# Substitutions in a nanobody directed at a Streptomyces PASTA domain-containing protein

The surface covered by the nanobody consisted of a helical segment and, beside it, a short piece of strand running into a proline-rich loop. It offered nonpolar side chains for packing, along with polar side chains and backbone groups for hydrogen bonding. It belonged to a PASTA domain-containing protein from Streptomyces, of which the sequence shown may be a single domain.

Target: MSDSHFTTTVPAPPDSDPFWGSPPHGQVKEWLQGNGIDLRIPRRDITVTGPPGDRTIQYTGFVLAADGHIQSDASGEPLTEKRAAPCLVEPPAAVTKEAA

Starting nanobody: QVQLQESGGGLVQPGGSLRLSCAASGLTSIYYFMSWYRQAPGKERELVATTGSSGSFTQYADSVKGRFTISRDNAKNTVSLQMNSLKPEDTAVYYCNLKMRVGGRVYSYWGQGTQVTVSS

Co-folded model of the target and the binder:
């Protein structure tokens, strides 16, 4: 039995792309915030998995120090960790993609 | 404690309109989703429409797209559902729902429901 798994990815086009600041971008921002996700995240790693009514948002978050600044790893890059959050409502059309 | 109160249900003829409202009180977060669900006799409760706390995010069930509009009154934490071109198939108890995630916890609150009946 093949394992069918719904997966969709939040768009992360180059900074010059007109997506940024557009109405679809606003829908994605509100959806993330409603699910309790801080917008200070590397958005290119955000995926939604699982069946309707039981979906999970999987994402990479920045590791914050006690004073709230983003910590760095040994190479000077932002320190990150993988996180998951329950998906409270279906993602907006801007994050939907066809199954591969 | 979050409390939700629906209003605006009633009896209407096919092709008619109704406007439902849901007032939320006791909110502890500015980021949340408010939704309308409906349940007809003998059927499972189904999602009708959802909006976020600012109204930038909206979603509709396919069966109501183009006929129903969800909107917000941000000053009063109230969501409304404008229902146009009503059909007998829209007959159901309509429930308001609020979901939020605060401190890693998920909260889901339900109203008591308001009856909508579409019949000649």

Residues are numbered sequentially along each chain, without an antibody numbering scheme. All structures and binding outcomes described here were computed, not measured.

In the starting model, the binder's CDR1 lay against the target helix around Q33 and G34, CDR2 met target E30 and the loop from V89 to P92, and CDR3 reached target N35, P86 and L88. Each mutant was built on the baseline, the best design up to that point, and compared with it.

## F33Y

Binder F33, in CDR1, packed against W31, G34 and N35 of the target helix and L88 and V89 of the target loop. As a result of F33Y, predicted affinity fell sharply. The mutant could not be placed reliably on the target. Tyrosine adds only a hydroxyl, which suggested that this largely nonpolar site lacked either room or a partner for it.

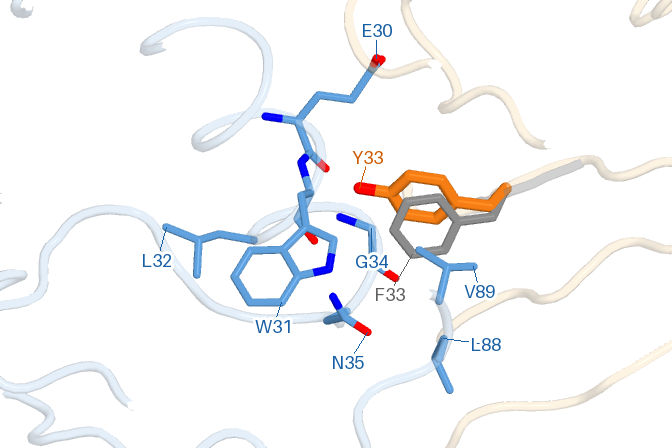
F33Y overlaid on the baseline pose near target W31, N35, L88 and V89, with the old side chain gray, the new one orange and target residues blue. In every panel, a dashed line is a polar contact in that particular model; the text counts only contacts that most of the models share.

## R101H

Binder R101, in CDR3, hydrogen-bonded to the backbone of target N35 and packed against N35, A85 and P86. With R101H, predicted binding came out about equal to the baseline. Histidine kept the hydrogen bond and the packing on N35 and P86, exchanging A85 for G36. Arginine's length and charge thus appeared dispensable. The substitution was not carried forward.

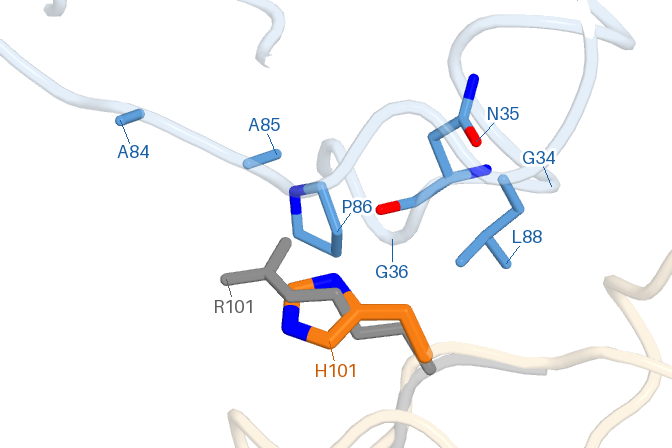
R101H beside target N35, G36, A85 and P86.

## F33T

F33T put a small, branched, polar side chain in place of the binder ring that lay between target W31 and L88. The computed verdict was a large loss. No dependable binding mode emerged, probably because threonine was too short to bridge helix and loop.

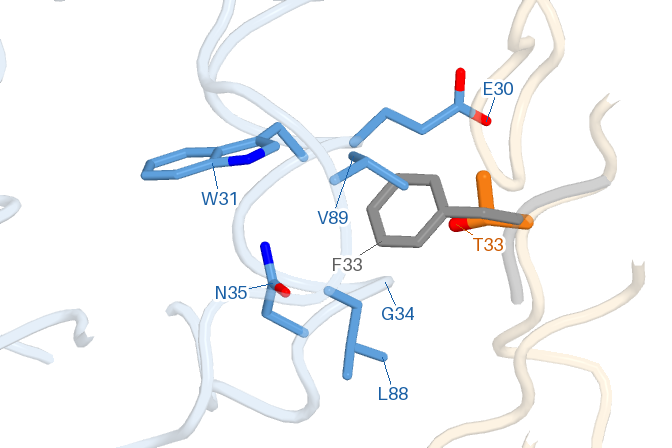
F33T overlaid on the baseline pose near target W31, G34, L88 and V89.

## Y31V

Binder Y31, in CDR1, both packed against target Q33 and formed a hydrogen bond with it. Against the target, the Y31V form was predicted to perform far worse than the baseline, and its position was uncertain. Valine has neither the reach of tyrosine nor a polar group, so it probably could not reproduce these contacts.

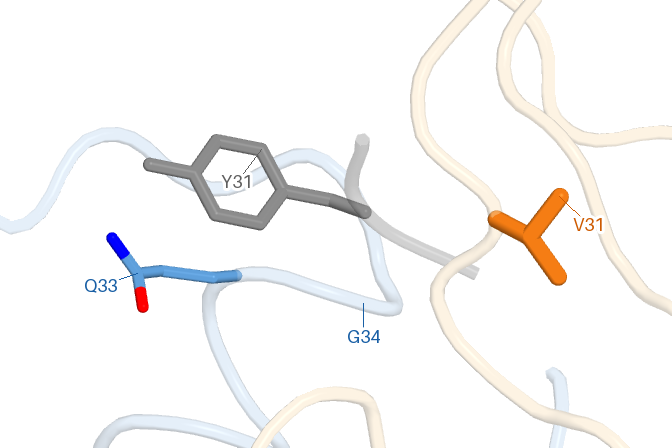
Y31V overlaid on the baseline pose beside target Q33 and G34.

## F33G

F33G removed the binder side chain that touched target W31, G34, N35, L88 and V89. The predicted effect on binding was a large reduction, with no well-defined complex. Glycine would have left the space among these residues empty and may also have loosened CDR1.

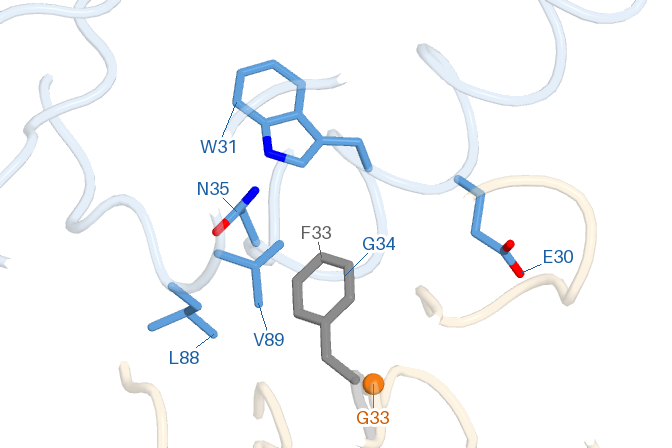
F33G overlaid on the baseline pose near target W31, N35, L88 and V89.

## F33I

F33I offered an aliphatic side chain to the same target residues that the binder's phenyl ring had touched. As a result, modelled affinity dropped steeply, and the orientation of the nanobody was unresolved. Hydrophobicity alone seemed insufficient, since a branched chain does not fill the same space as a flat ring.

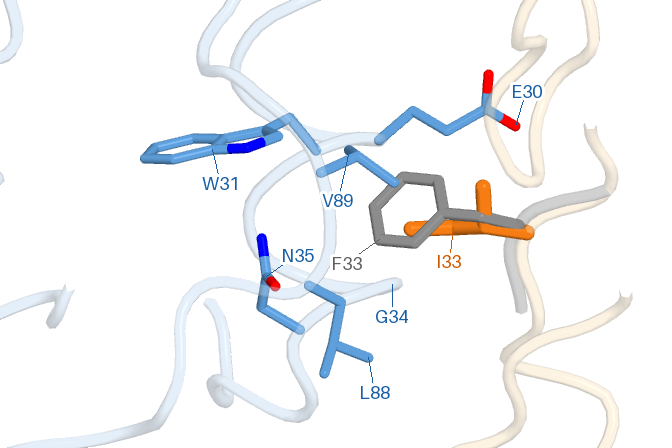
F33I overlaid on the baseline pose near target W31, G34, L88 and V89.

## Q59V/K99I/M100F

Binder Q59, in CDR2, hydrogen-bonded to the backbone of target E90 and P91 and packed against E90. In CDR3, K99 rested on target L88, which M100 only grazed. With Q59V/K99I/M100F, predicted binding came out much weaker than for the baseline. The model gave no trustworthy placement. Valine cannot make glutamine's side-chain hydrogen bonds, a plausible cause, although the three substitutions were not separated.

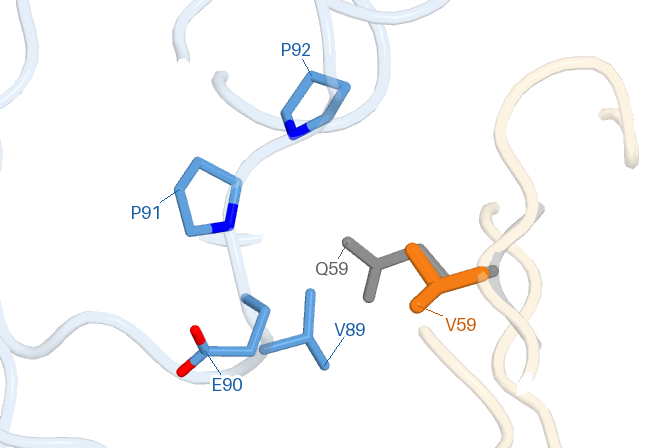
Q59V overlaid on the baseline pose beside target V89, E90, P91 and P92.

## F33Y/S56E/F57W

This mutant altered binder F33, between the target's helix and loop, and two CDR2 residues. S56 and F57 each made a backbone hydrogen bond with target E30 and packed against it, and F57 also touched W31, V89 and P92. The computed verdict was a heavy loss, without a settled pose. F33Y had done as much alone, so little could be inferred about the others, though a glutamate near target E30 risks charge repulsion.

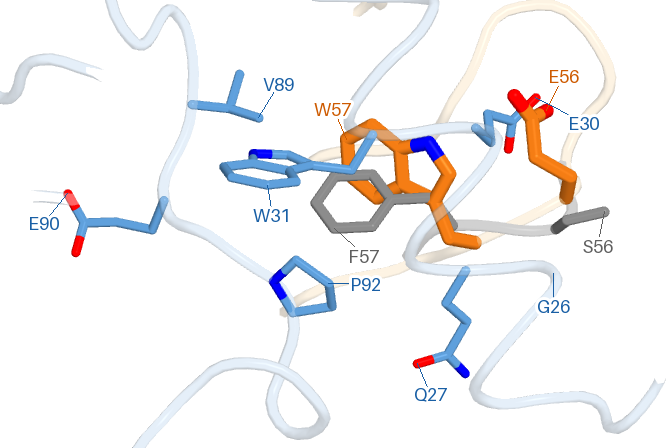
F57W and S56E overlaid on the baseline pose near target Q27, E30, W31 and P92.

## S56G

S56G deleted the small binder side chain that lay against target E30, at a position that also made a backbone hydrogen bond with that residue. The mutant was predicted to perform worse than the baseline. The hydrogen bond survived, but the packing on E30 disappeared, as did that of binder R101 on target N35. Lost contact and a more flexible CDR2 were both possible reasons.

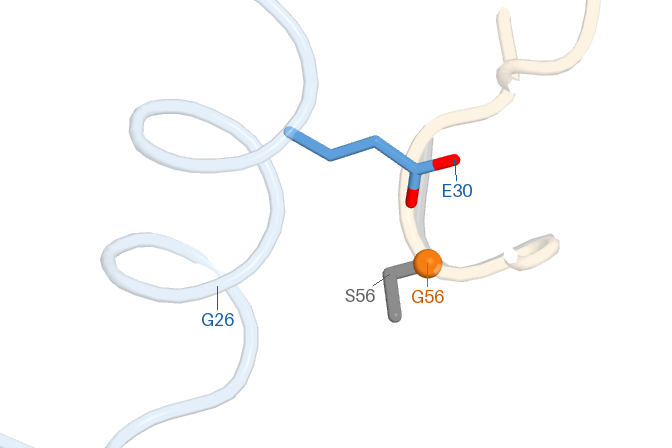
S56G beside target G26 and E30.

## S56I/M100Y/R101A

Here binder S56, on target E30, was replaced together with M100, which brushed L88, and R101, which contacted N35, A85 and P86. The predicted effect on binding was an improvement, and this mutant became the baseline.

I56 kept the backbone hydrogen bond with target E30 but packed against G26 and Q27 instead, extending coverage of the helix. Y100 made only glancing contact with G34 and L88. A101 retained packing on P86 but gave up the hydrogen bond to N35. The new helix contacts offered an attractive explanation, but no substitution could be credited individually.

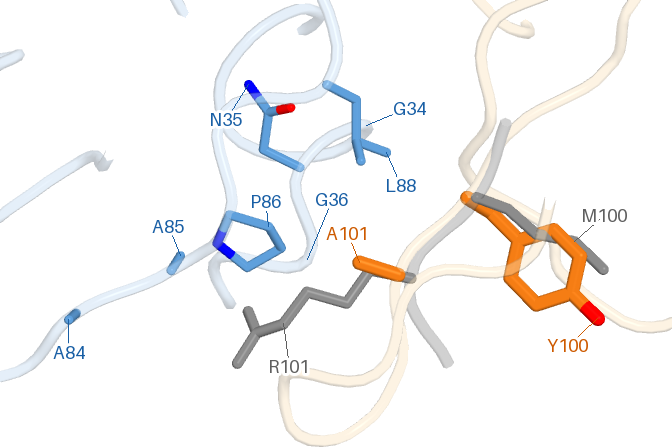
R101A and M100Y near target G34, N35, P86 and L88.

## F33S

In the new baseline, F33S placed serine where the binder's ring had packed among target W31, G34, N35, L88 and V89. As a result, predicted affinity decreased greatly, and no convincing complex formed in the model. Like threonine, serine was probably too small and polar for the site.

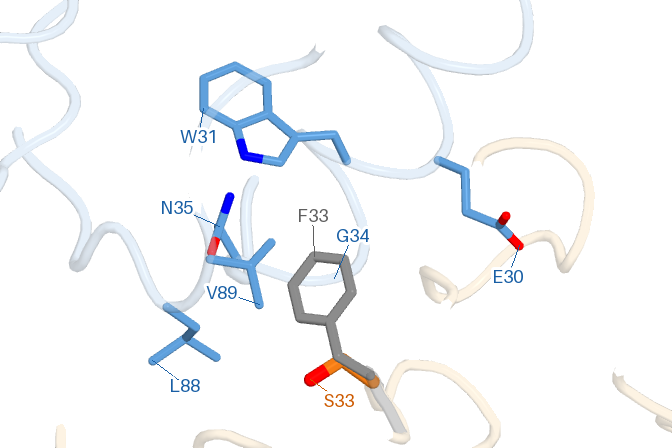
F33S overlaid on the baseline pose near target W31, N35, L88 and V89.

## Y31N/F33W/Q59I

These substitutions replaced binder Y31 on target Q33, F33 between helix and loop, and Q59 on the backbone of E90 and P91. With all three, computed binding came out far weaker than for the baseline, and the contacts could not be assigned. Asparagine may have been too short, tryptophan too bulky, or isoleucine unable to replace the hydrogen bonds.

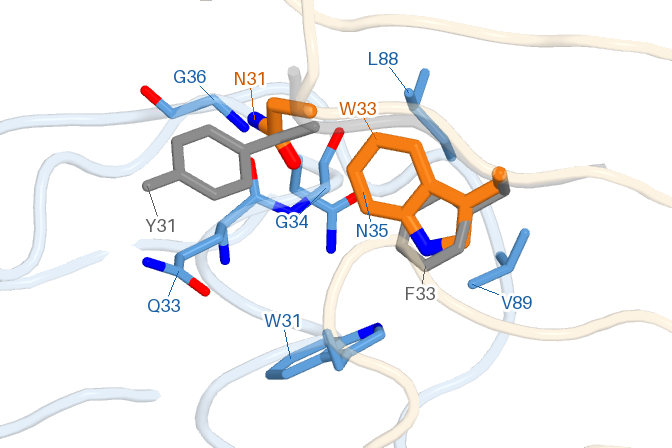
F33W and Y31N overlaid on the baseline pose near target W31, Q33, G34 and L88.

## S54G/F57W/A101L

Binder S54, in CDR2, hydrogen-bonded to target E30 through both backbone and side chain. F57 lay against E30, W31, V89 and P92, and A101 against P86. The predicted verdict on S54G/F57W/A101L was a large loss, with the docking left in doubt. Glycine removed a hydroxyl partner for E30, while the larger side chains may have crowded their sites. The contributions could not be distinguished.

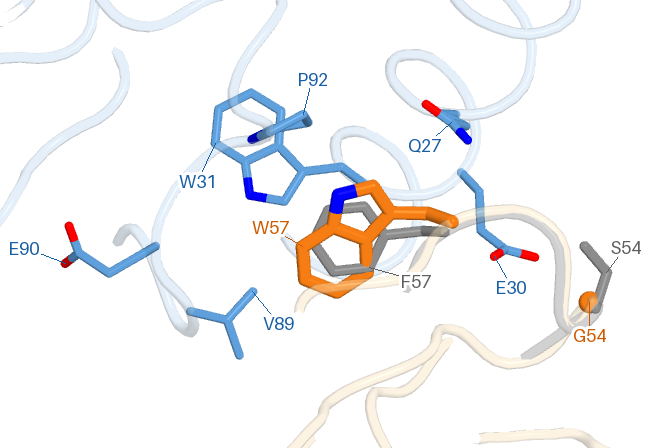
F57W and S54G near target Q27, E30, W31, V89 and P92.

## Y31Q/Q59G/K99V

Binder Y31, Q59 and K99 contacted target Q33, the E90 and P91 backbone, and L88, respectively. The Y31Q/Q59G/K99V form was predicted to perform much worse than the baseline. It adopted no reliable pose, perhaps because several separate points of attachment were disturbed at once.

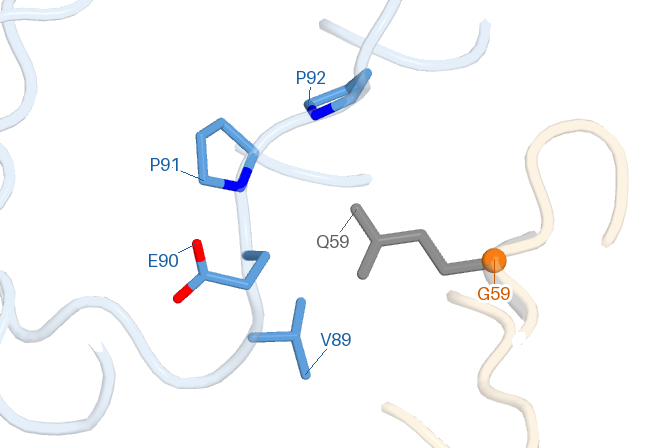
Q59G overlaid on the baseline pose beside target E90, P91 and P92.

## V106A

Binder V106, in CDR3, packed against target P86 and L88. The predicted effect of V106A on binding was an improvement, and the mutant became the baseline. Alanine kept the contact with P86 and lost that with L88, while binder A101 gained packing on target N35. The smaller side chain may have let CDR3 settle closer to the end of the helix.

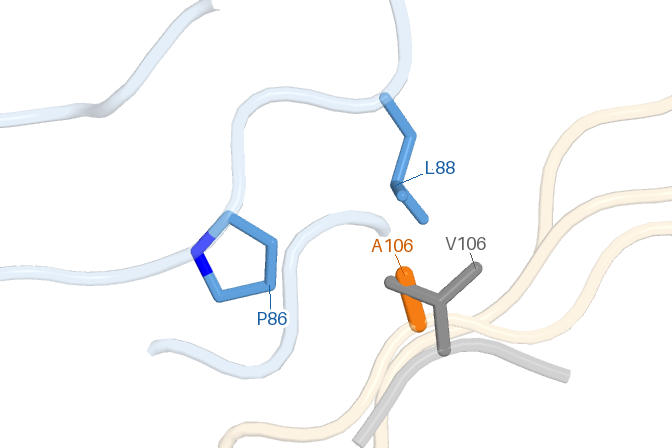
V106A beside target P86 and L88.

## G52N/I56Y/Q59I

In CDR2, binder G52 lay at the margin of target E30, I56 packed on G26 and Q27 while its backbone bonded to E30, and Q59 held the E90 and P91 backbone. As a result of G52N/I56Y/Q59I, predicted affinity decreased.

N52 gained a hydrogen bond to target E30, and Y56 packed on G26, Q27 and E30, its backbone bond moving to Q27. However, binder S53, S54 and F57 lost their backbone hydrogen bonds with E30, and I59 made no persistent contact. The new interactions apparently did not compensate for those they displaced.

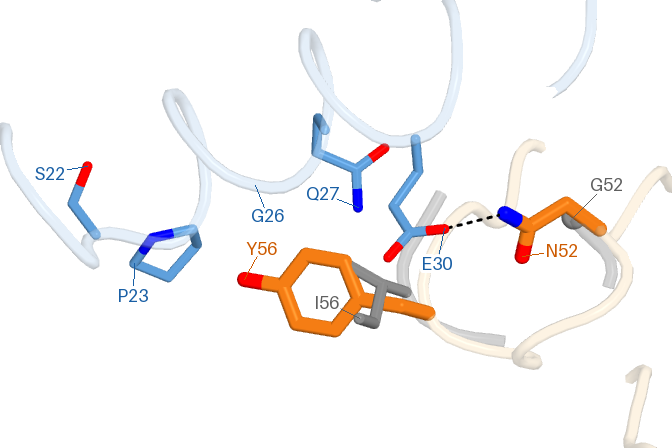
I56Y and G52N near target G26, Q27 and E30.

## Y31P/Y32K/G104S

Binder Y31 was bonded to and packed against target Q33, whereas Y32 in CDR1 and G104 in CDR3 only skimmed target G34 and P86, respectively. With Y31P/Y32K/G104S, modelled binding came out far weaker than for the baseline. P31 had no lasting target contact, K32 packed on G34, and S104 stayed marginal. Binder A101 also lost its packing on target N35. Loss of the Q33 contacts was a likely contributor, in keeping with Y31V.

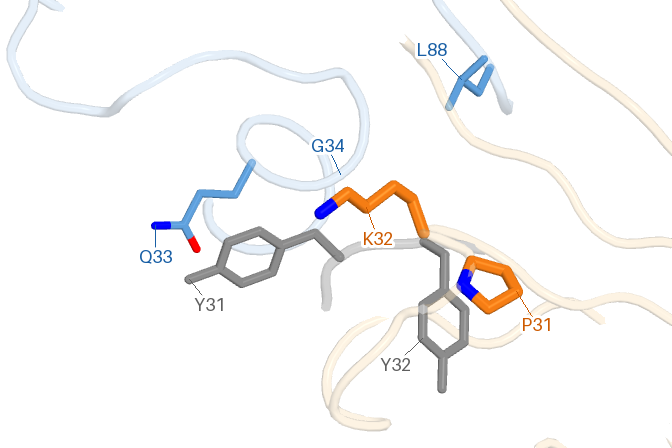
Y32K and Y31P near target Q33, G34 and L88.

## The resulting design

The best design carried S56I/M100Y/R101A/V106A. It was predicted to bind far better than the starting nanobody, and its interface was modelled with confidence.

Final nanobody: QVQLQESGGGLVQPGGSLRLSCAASGLTSIYYFMSWYRQAPGKERELVATTGSSGIFTQYADSVKGRFTISRDNAKNTVSLQMNSLKPEDTAVYYCNLKYAVGGRAYSYWGQGTQVTVSS

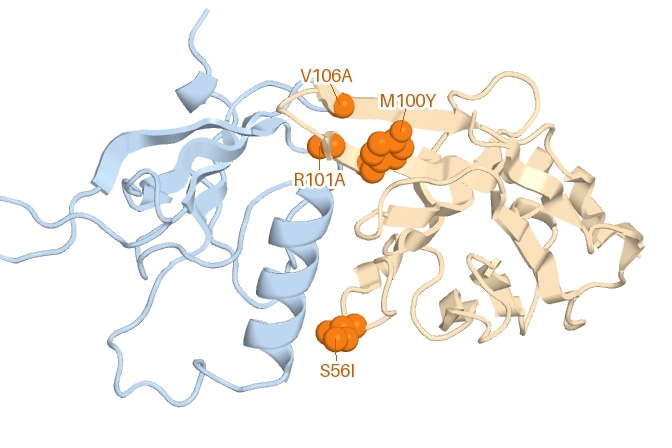
The final complex, with the target pale blue, the binder pale orange and the side chains that differ from the start as orange spheres.

## What the target wants from a binder

The predictions favored phenylalanine at binder position 33, bridging target W31, G34 and N35 with L88 and V89. Smaller, aliphatic and hydroxyl-bearing replacements all fared badly. They also favored tyrosine at binder position 31, for packing and hydrogen bonding with target Q33.

In CDR2, the favored arrangement surrounded target E30 with backbone hydrogen bonds from binder residues 53, 54, 56 and 57, supported by the S54 hydroxyl. Binder F57 supplied a ring against the helix and loop, I56 a nonpolar side chain on target G26 and Q27, and Q59 an amide for the E90 and P91 backbone. Evidence for these side chains came mostly from combined substitutions, as did that for binder K99 on target L88.

CDR3 was more accommodating near target N35 and P86, where the best design had alanines at binder positions 101 and 106 and needed no arginine at 101. The predictions argued against replacing Y31 or F33, putting glycine at position 56, or adding CDR2 contacts at the expense of the hydrogen bonds around target E30.